The surface that the binder covered on the target, a YCII-related domain-containing protein from the FCB group, combined a helical face with neighbouring strands and loops. It offered aromatic and small nonpolar side chains, interspersed with charged ones. The binder was a nanobody of 117 residues, numbered here sequentially along the chain and not by an antibody scheme. Every structure and outcome described was predicted by computation, and none was measured.

Target sequence: MPYRCMLRISFGEVGRSLTADEFATNGEKFKGLMQDWKKAGIRLIGTFGNSAHPGGYAHELLLEVNNYDDVGLIDRGLMREIKFESHQVDFGTAREWAEQGWDDA

Starting nanobody: QVQLQESGGGLVQPGGSLRLSCAASGSISGLNYVGWYRQAPGKQREPVAISLSGGSTNYAEPVKGRFTISRDNAQNKVYLQMNSLKPEDTAVYYCWLYDFLEFEVSWGQGTQVTVSS

Backbone model:
Amino acid sequence: MPYRCMLRISFGEVGRSLTADEFATNGEKFKGLMQDWKKAGIRLIGTFGNSAHPGGYAHELLLEVNNYDDVGLIDRGLMREIKFESHQVDFGTAREWAEQGWDDA
Amino acid sequence: QVQLQESGGGLVQPGGSLRLSCAASGSISGLNYVGWYRQAPGKQREPVAISLSGGSTNYAEPVKGRFTISRDNAQNKVYLQMNSLKPEDTAVYYCWLYDFLEFEVSWGQGTQVTVSS
Repeated sequence: MPYRCMLRISFGEVGRSLTADEFATNGEKFKGLMQDWKKAGIRLIGTFGNSAHPGGYAHELLLEVNNYDDVGLIDRGLMREIKFESHQVDFGTAREWAEQGWDDA
Repeated sequence: QVQLQESGGGLVQPGGSLRLSCAASGSISGLNYVGWYRQAPGKQREPVAISLSGGSTNYAEPVKGRFTISRDNAQNKVYLQMNSLKPEDTAVYYCWLYDFLEFEVSWGQGTQVTVSS
């Protein structure tokens, strides 16, 4: 079964001090990291917003990863390349919803 | 890419007020960072104000207490209320947005503000 990784990034107080050029640089570096992840066999399921969360997240990404080593790859790339206040990387197993009956209705 | 269009610029006397508006072609809800920059003749573009989705704001020191950024996420608009205007506020004002879904910054084309007696 594929593994899933939920990545959440908050700019917080760091974001208040970033310039538009620094945000643009972050964006380009993000896209570069995503290409590295693609080459490593990591699949992007989607990007999401979370406007209901009081603290707000700048980016939320759902990824399918090969194994736990991919979490390290993601984490190291983010810490090296991206300016942000905090991040969270959740790792878990996936299950097809069709086996659970959600799609049978 | 989100398209941005500023309006509300013009000629105003010192001490006067203007309200700038920025219309976005896409959602500016919740998670986008939006703000205003300005560029005076012969100078580099400089930050004026930024608004975060949670209501937090930050202002450049020269405009604190005189300018107020606000947003209307339902109408995809950002505003800059400029009070107690001074000749040194004369500049082209640019709206900008960081798009969390595309990982990109978008800029408007600018609106001229001229403060002169």

Each round applied edits to the best design so far, called the reference, and was compared with it. Edited positions always belong to the binder.

Round 1 introduced p.Tyr98Ile+p.Phe100Leu in CDR3. Tyr98 had packed against target Phe23 and His59 and hydrogen-bonded to the latter, while Phe100 lay against Phe11 and His59, with a backbone hydrogen bond to that histidine. The variant ranked far lower and was discarded. It could not be placed reliably on the target. Isoleucine lacks both the ring and the hydroxyl of tyrosine, a plausible cost, but the two edits could not be separated.

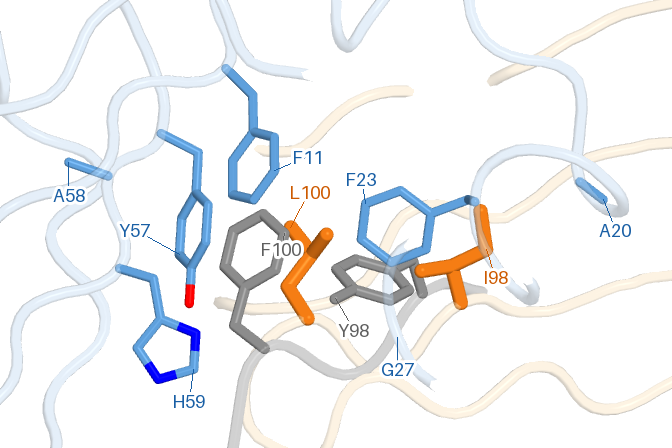
The p.Tyr98Ile+p.Phe100Leu edits near target Phe11, Phe23 and His59, with old side chains in gray, new ones in orange and target residues in blue. Dashes in these pictures mark polar contacts in a single prediction; the text counts only contacts that most of the models share.

Round 2 combined p.Phe100Leu+p.Glu102Lys+p.Val105Leu. Beyond the contacts of Phe100, these CDR3 positions involved target Lys31, which Glu102 grazed, and the helical patch of Ala20, Phe23 and Ala24, on which Val105 rested. Computed binding went down, and the reference stood. No dependable pose emerged. A new positive charge near target Lys31, or extra bulk against the helix, may have been responsible.

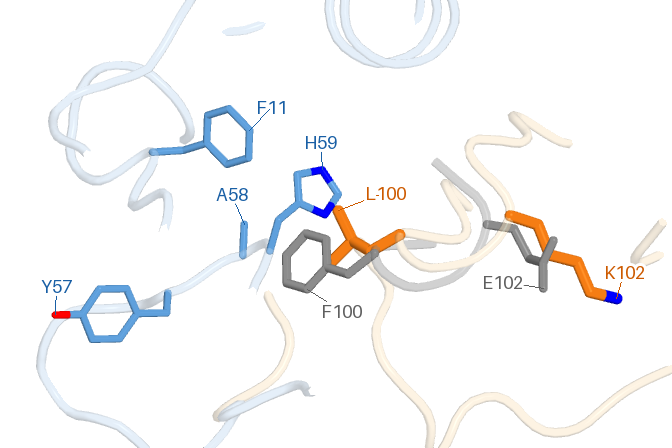
The p.Phe100Leu and p.Glu102Lys edits, with target Phe11, Tyr57, Ala58 and His59.

Round 3 tested p.Gly30Ser in CDR1, where the glycine only brushed target Ser51. The ranking was essentially unchanged, so the edit was not kept. Serine made equally marginal contact, apparently finding no use for its hydroxyl, and binder Tyr33 lost its packing on target Gly15.

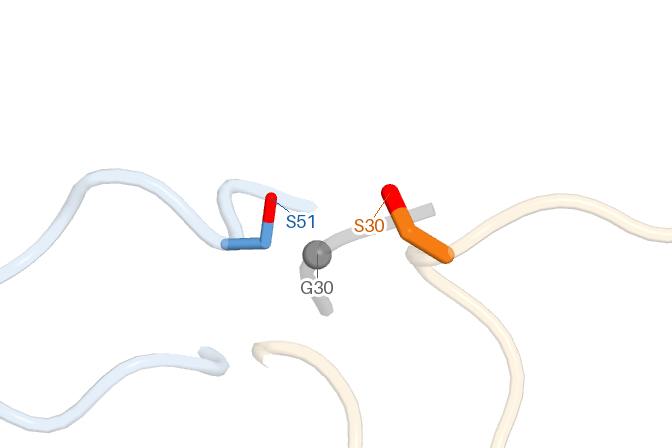
The p.Gly30Ser edit beside target Ser51.

In round 4, p.Asn58Tyr+p.Phe100Tyr altered a CDR2 asparagine at the fringe of target Arg16 and the ring that lay on Phe11 and His59. This variant ranked worse and was set aside. With its placement uncertain, no contacts could explain the result, although a hydroxyl at position 100 might have been costly to bury.

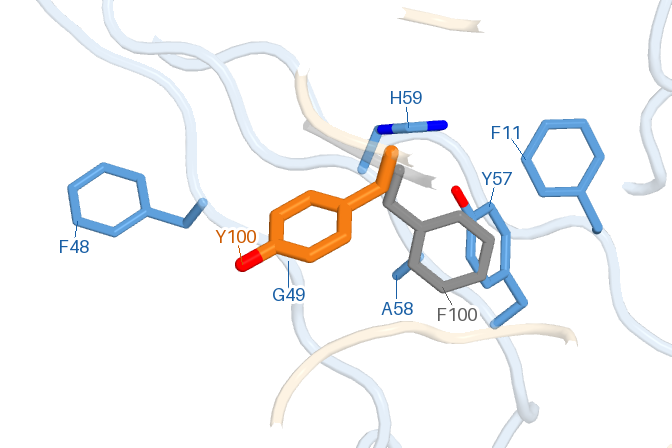
The p.Phe100Tyr edit, with target Phe11, Phe48, Tyr57 and His59.

Round 5 brought together p.Ser56Tyr+p.Tyr98Phe+p.Val105Gly. Ser56 in CDR2 had scarcely reached target Arg16, Tyr98 had engaged Phe23 and His59, and Val105 had covered Ala20, Phe23 and Ala24. A large predicted loss left the reference in place. The model settled on no trustworthy arrangement, perhaps because the edits removed both the hydroxyl available to His59 and a nonpolar side chain facing the helix.

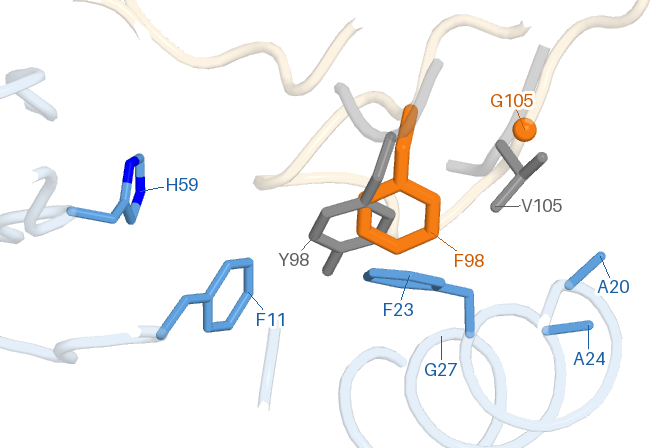
The p.Tyr98Phe and p.Val105Gly edits, with target Ala20, Phe23, Ala24 and His59.

Round 6 made p.Phe100Leu alone, replacing the ring that touched target Phe11 and His59. The design was predicted to bind more tightly and became the reference. Leu100 retained the backbone hydrogen bond to His59 and packed against target Gly49, Asn50, Ser51, Ala58 and His59, while binder Tyr33 gained contact with Ala58. The smaller, branched side chain probably fitted better between strand and loop. This suggested that the losses in rounds 1 and 2 arose from the accompanying edits.

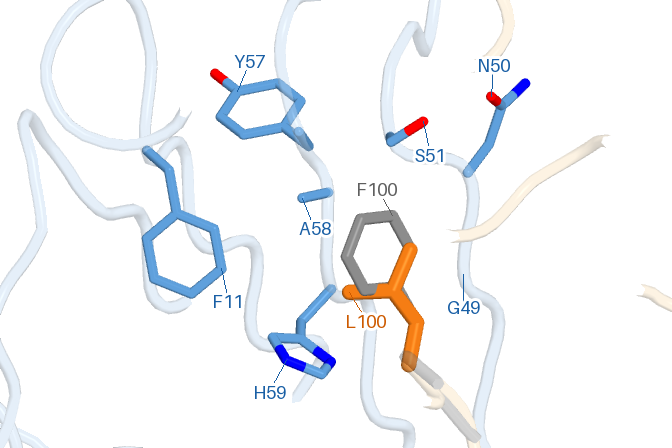
The p.Phe100Leu edit among target Phe11, Gly49, Asn50, Ser51, Ala58 and His59.

Round 7 applied p.Leu31Val+p.Ser53Thr+p.Phe103Asp, one edit in each CDR. In the reference, Leu31 packed on target Asn50 and bonded through its backbone to Ser51, and Ser53 hydrogen-bonded to Asn50, Ser51 and the Ala52 backbone. Phe103 spanned target Gly27, Phe30, Lys31, Met34, Thr47, His59 and Leu61. Computed binding fell steeply, and the variant was dropped. The nanobody adopted a different pose, with Val31 making no consistent contact, Thr53 lying on target Gly49, and Asp103 just reaching Lys31 and Gln35. A carboxylate seemed ill suited to the largely nonpolar patch at position 103, though the other edits may have contributed.

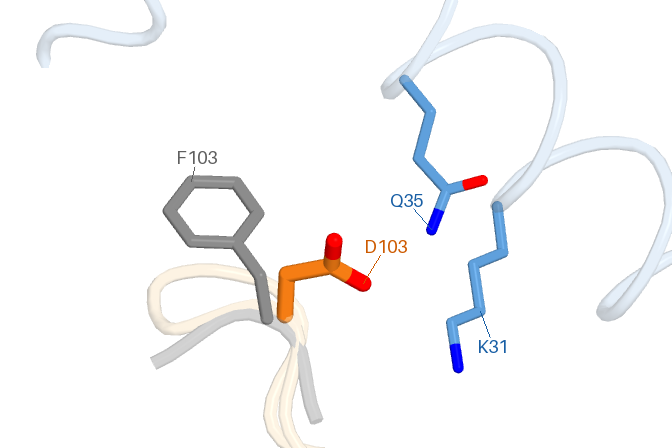
The p.Phe103Asp edit near target Lys31 and Gln35, with the old binder laid onto the new pose.

Round 8 paired p.Ser53Ile+p.Trp96Leu. Ser53 carried the hydrogen bonds to target residues 50 to 52, and Trp96 in CDR3 rested on Ala20 and Phe23. The pair ranked much lower and was not retained. No credible complex was obtained. Isoleucine cannot form the side-chain bonds of serine, and leucine would cover less of the helix than tryptophan, so either could have mattered.

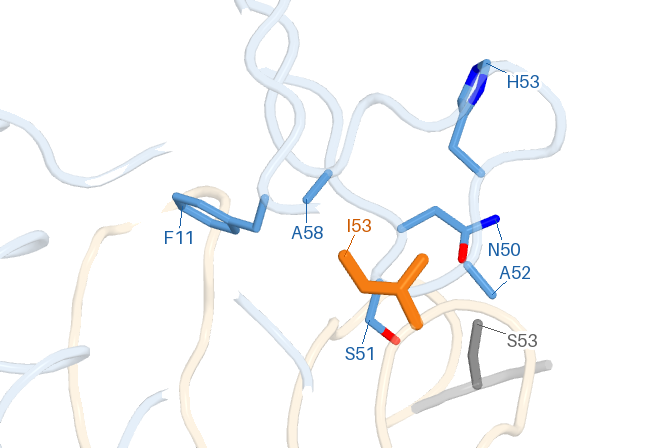
The p.Ser53Ile edit near target Asn50, Ser51 and Ala52, with the variant laid onto the earlier design's pose.

The edits of round 9 were p.Asn58Ser+p.Tyr98Phe+p.Glu102Asp. Asn58 lightly touched target Arg16 and Ser17, and Glu102 was similarly peripheral to Lys31, whereas Tyr98 packed on Phe23, Gly27 and His59 and hydrogen-bonded to the histidine. Predicted binding was far weaker, so the reference was kept. Again the pose was unresolved. Suspicion fell on Tyr98, whose replacement had also accompanied large losses in rounds 1 and 5, but it was never edited alone.

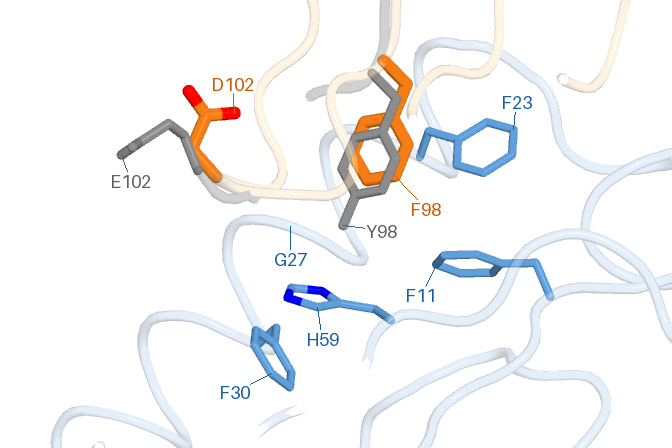
The p.Tyr98Phe and p.Glu102Asp edits, with target Phe23, Gly27, Phe30 and His59.

Round 10 introduced p.Gly30Asp+p.Tyr33Phe+p.Ser56Asp. Gly30 had no persistent partner, Tyr33 in CDR1 packed on target Phe11, Gly15, Phe23, Ser51 and Ala58, and Ser56 remained at the margin of Arg16. The variant ranked higher, and all three edits were carried forward. Asp30 hydrogen-bonded to target Ser51, Phe33 kept Phe11, Phe23 and Ala58, and Asp56 formed a salt bridge with Arg16. In the binder framework, Arg45 gained a salt bridge with target Asp21 and Trp107 packed on it, while Tyr37 released Ala20. Binder Leu31 also left target Asn50. Better charge pairing was a likely benefit, although this round isolated no single edit.

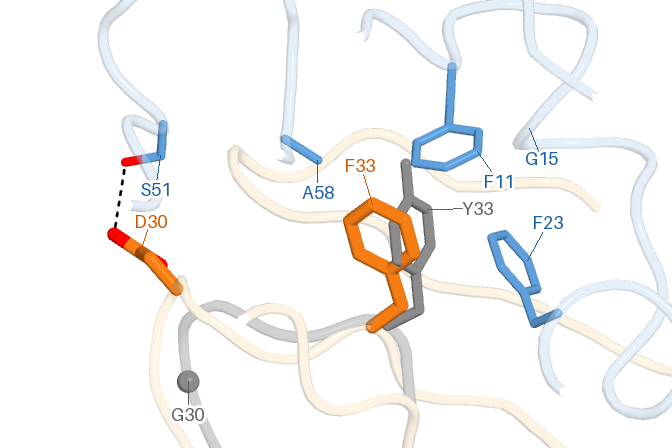
The p.Gly30Asp and p.Tyr33Phe edits, with target Phe11, Phe23, Ser51 and Ala58.

Round 11 made the reversal p.Leu100Phe, where leucine now packed on target Ala58 and His59 and bonded to the latter through its backbone. The result was a large predicted loss, and leucine stayed. Phenylalanine touched the same residues but lacked the hydrogen bond. Binder Ile50 also parted from target Arg16 and Phe23, and Asp30 stopped packing on Ser51, suggesting that the rigid ring disturbed the seating of the other loops.

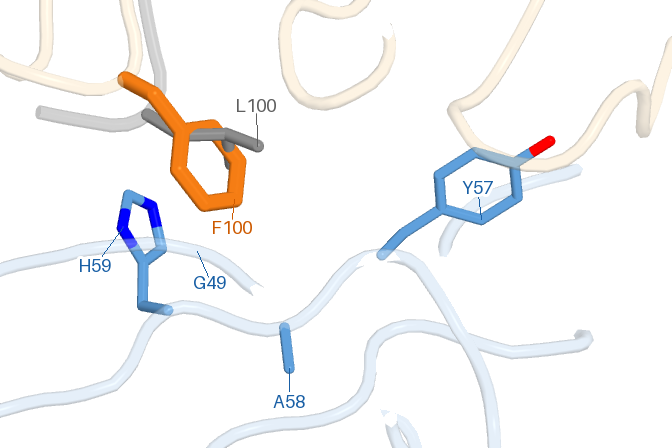
The p.Leu100Phe edit, with target Gly49, Tyr57, Ala58 and His59.

In round 12, p.Leu31Arg+p.Asp56Arg replaced a leucine lying on target Gly49 and the aspartate paired with Arg16. The design ranked worse and was abandoned. Arg31 still lay on Gly49 and added a backbone hydrogen bond to target Ser51, but Arg56 only skimmed Gly12, Arg16, Gly55 and Gly56. Exchanging a salt bridge for like charges probably outweighed a new bond between the backbone of binder Thr57 and target Arg16.

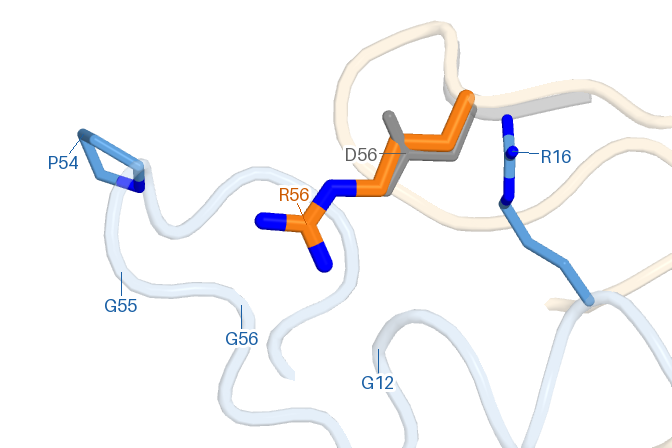
The p.Asp56Arg edit, with target Gly12, Arg16, Gly55 and Gly56.

Round 13 lengthened the acidic partner of target Arg16 with p.Asp56Glu. Computed binding went down, and aspartate was retained. Glu56 preserved both the packing and the salt bridge, so the local contacts did not explain the decline. Binder Phe103 lost target Leu61 and Trp107 lost Asp21, while Tyr37 regained Ala20, hinting that the longer side chain shifted the nanobody.

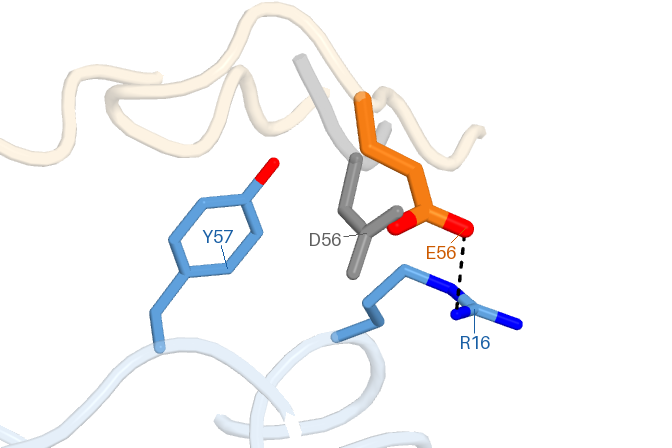
The p.Asp56Glu edit beside target Arg16 and Tyr57.

Round 14 tested p.Ser53Asn+p.Leu100Pro, at a serine now packed against target Ser51 and the leucine seated on Ala58 and His59. The variant ranked far below the reference and went no further. Asn53 hydrogen-bonded to the backbone of target Tyr57, and binder Leu31 gained Asn50 and Ser51. Pro100 kept a backbone bond to His59 but none of the packing. Proline may have filled the site poorly or constrained CDR3, though its effect was not isolated.

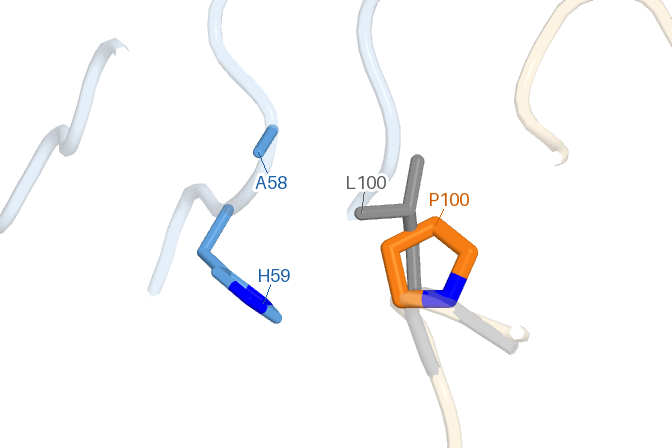
The p.Leu100Pro edit beside target Ala58 and His59.

Round 15 combined p.Glu102Asn+p.Phe103Leu. Glu102 made only glancing contact with target Lys31, while Phe103 covered Gly27, Phe30, Met34, Thr47, His59 and Leu61. A predicted gain made this variant the reference. Asn102 remained peripheral, and Leu103 occupied a smaller, helical patch of Gly27, Phe30 and Lys31. Elsewhere, binder Leu31 reached target Phe48, Ser53 hydrogen-bonded to Ser51, and Asp56 bonded to the Tyr57 backbone, although Tyr98 left His59 and Asp30 lost its packing on Ser51. The benefit may have come from a resettling of the whole interface, and could not be assigned to either edit.

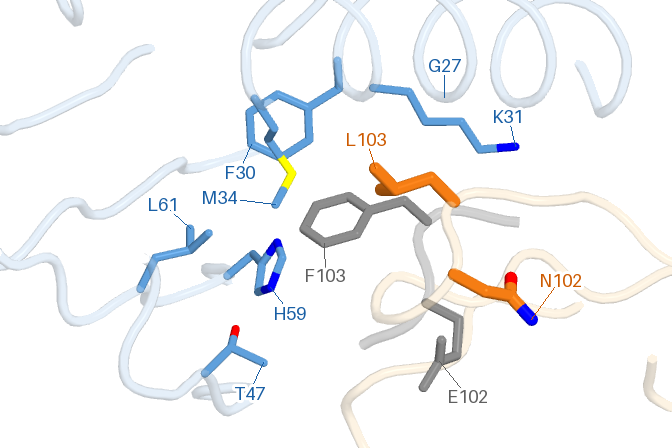
The p.Glu102Asn+p.Phe103Leu edits, with target Gly27, Phe30, Lys31, Met34 and His59.

In round 16, p.Asp30Val+p.Asp56Tyr exchanged two acidic residues. Asp30 had packed on target Gly49 and hydrogen-bonded to Ser51 and, through its backbone, to Tyr57. Asp56 had engaged Arg16 and the Tyr57 backbone. The design was predicted to bind much more weakly and was rejected. Val30 hardly met Ser51, and Tyr56 packed on Arg16 without a salt bridge. Binder Leu31, Phe33 and Ser53 also lost contacts, suggesting that the aspartates helped to position both CDR1 and CDR2.

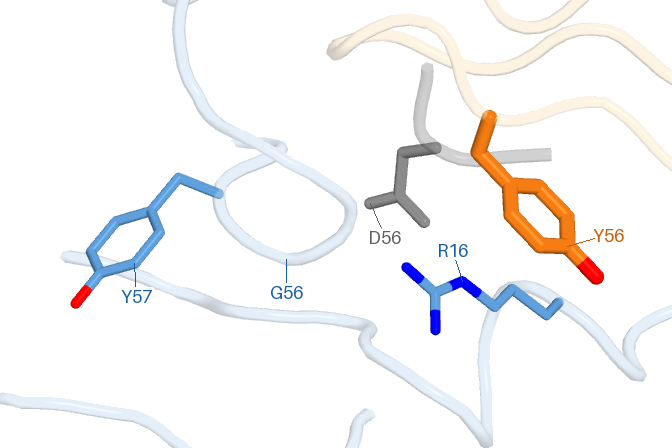
The p.Asp56Tyr edit, with target Arg16, Gly56 and Tyr57.

Round 17 examined p.Asp56Ser alone, restoring the original residue at the position that bridged to target Arg16 and bonded to the Tyr57 backbone. It ranked lower, leaving the reference unchanged. Serine hydrogen-bonded to Arg16 but reproduced neither interaction of the aspartate. Together with the glutamate result, this implied that both charge and length mattered.

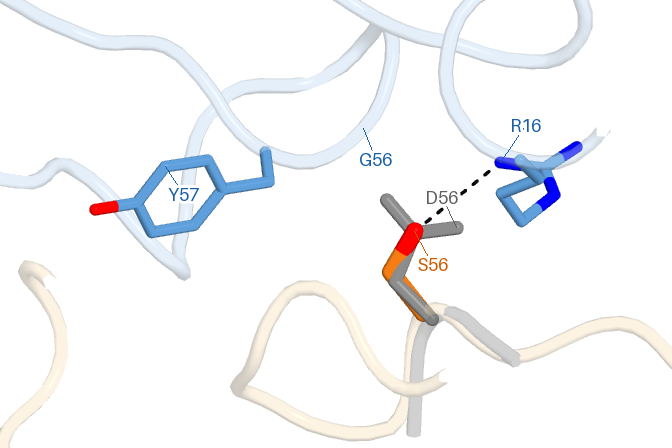
The p.Asp56Ser edit, with target Arg16, Gly56 and Tyr57.

The best design overall came from round 15 and carried p.Gly30Asp+p.Tyr33Phe+p.Ser56Asp+p.Phe100Leu+p.Glu102Asn+p.Phe103Leu. It ranked far above the starting nanobody, although its predicted interface was only moderately confident.

Final nanobody: QVQLQESGGGLVQPGGSLRLSCAASGSISDLNFVGWYRQAPGKQREPVAISLSGGDTNYAEPVKGRFTISRDNAQNKVYLQMNSLKPEDTAVYYCWLYDLLNLEVSWGQGTQVTVSS

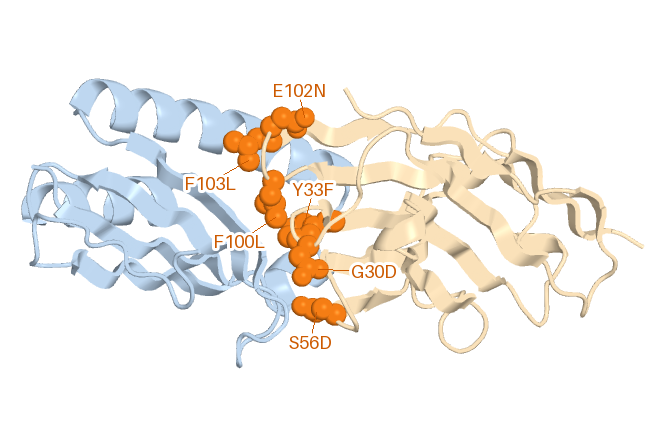
The final complex, with the target in pale blue, the binder in pale orange and the side chains that differ from the start as orange spheres.

Against this target, the predictions favored a nonpolar centre with well-matched polar partners around it. The clearest preferences were leucine at binder position 100, near target Phe11, Tyr57 and His59, and a short acidic side chain at position 56, facing Arg16. Aspartate at 30, bonded to target Ser51, and leucine at 103, against Gly27, Phe30 and Lys31, were supported only in combination with other edits. Binder Phe33, Ile50, Trp96, Tyr98 and Val105 supplied aromatic and aliphatic packing around target Phe23, Ser53 offered a small hydrogen-bonding group to Ser51, and Arg45 and Glu104 paired with target Asp21 and Lys31, respectively. The predictions disfavored phenylalanine at 100 and glutamate or serine at 56. On the less direct evidence of combined edits, they also argued against tyrosine or proline at 100, arginine or tyrosine at 56, aspartate at 103, larger residues at 53, and replacing Trp96, Tyr98 or Val105.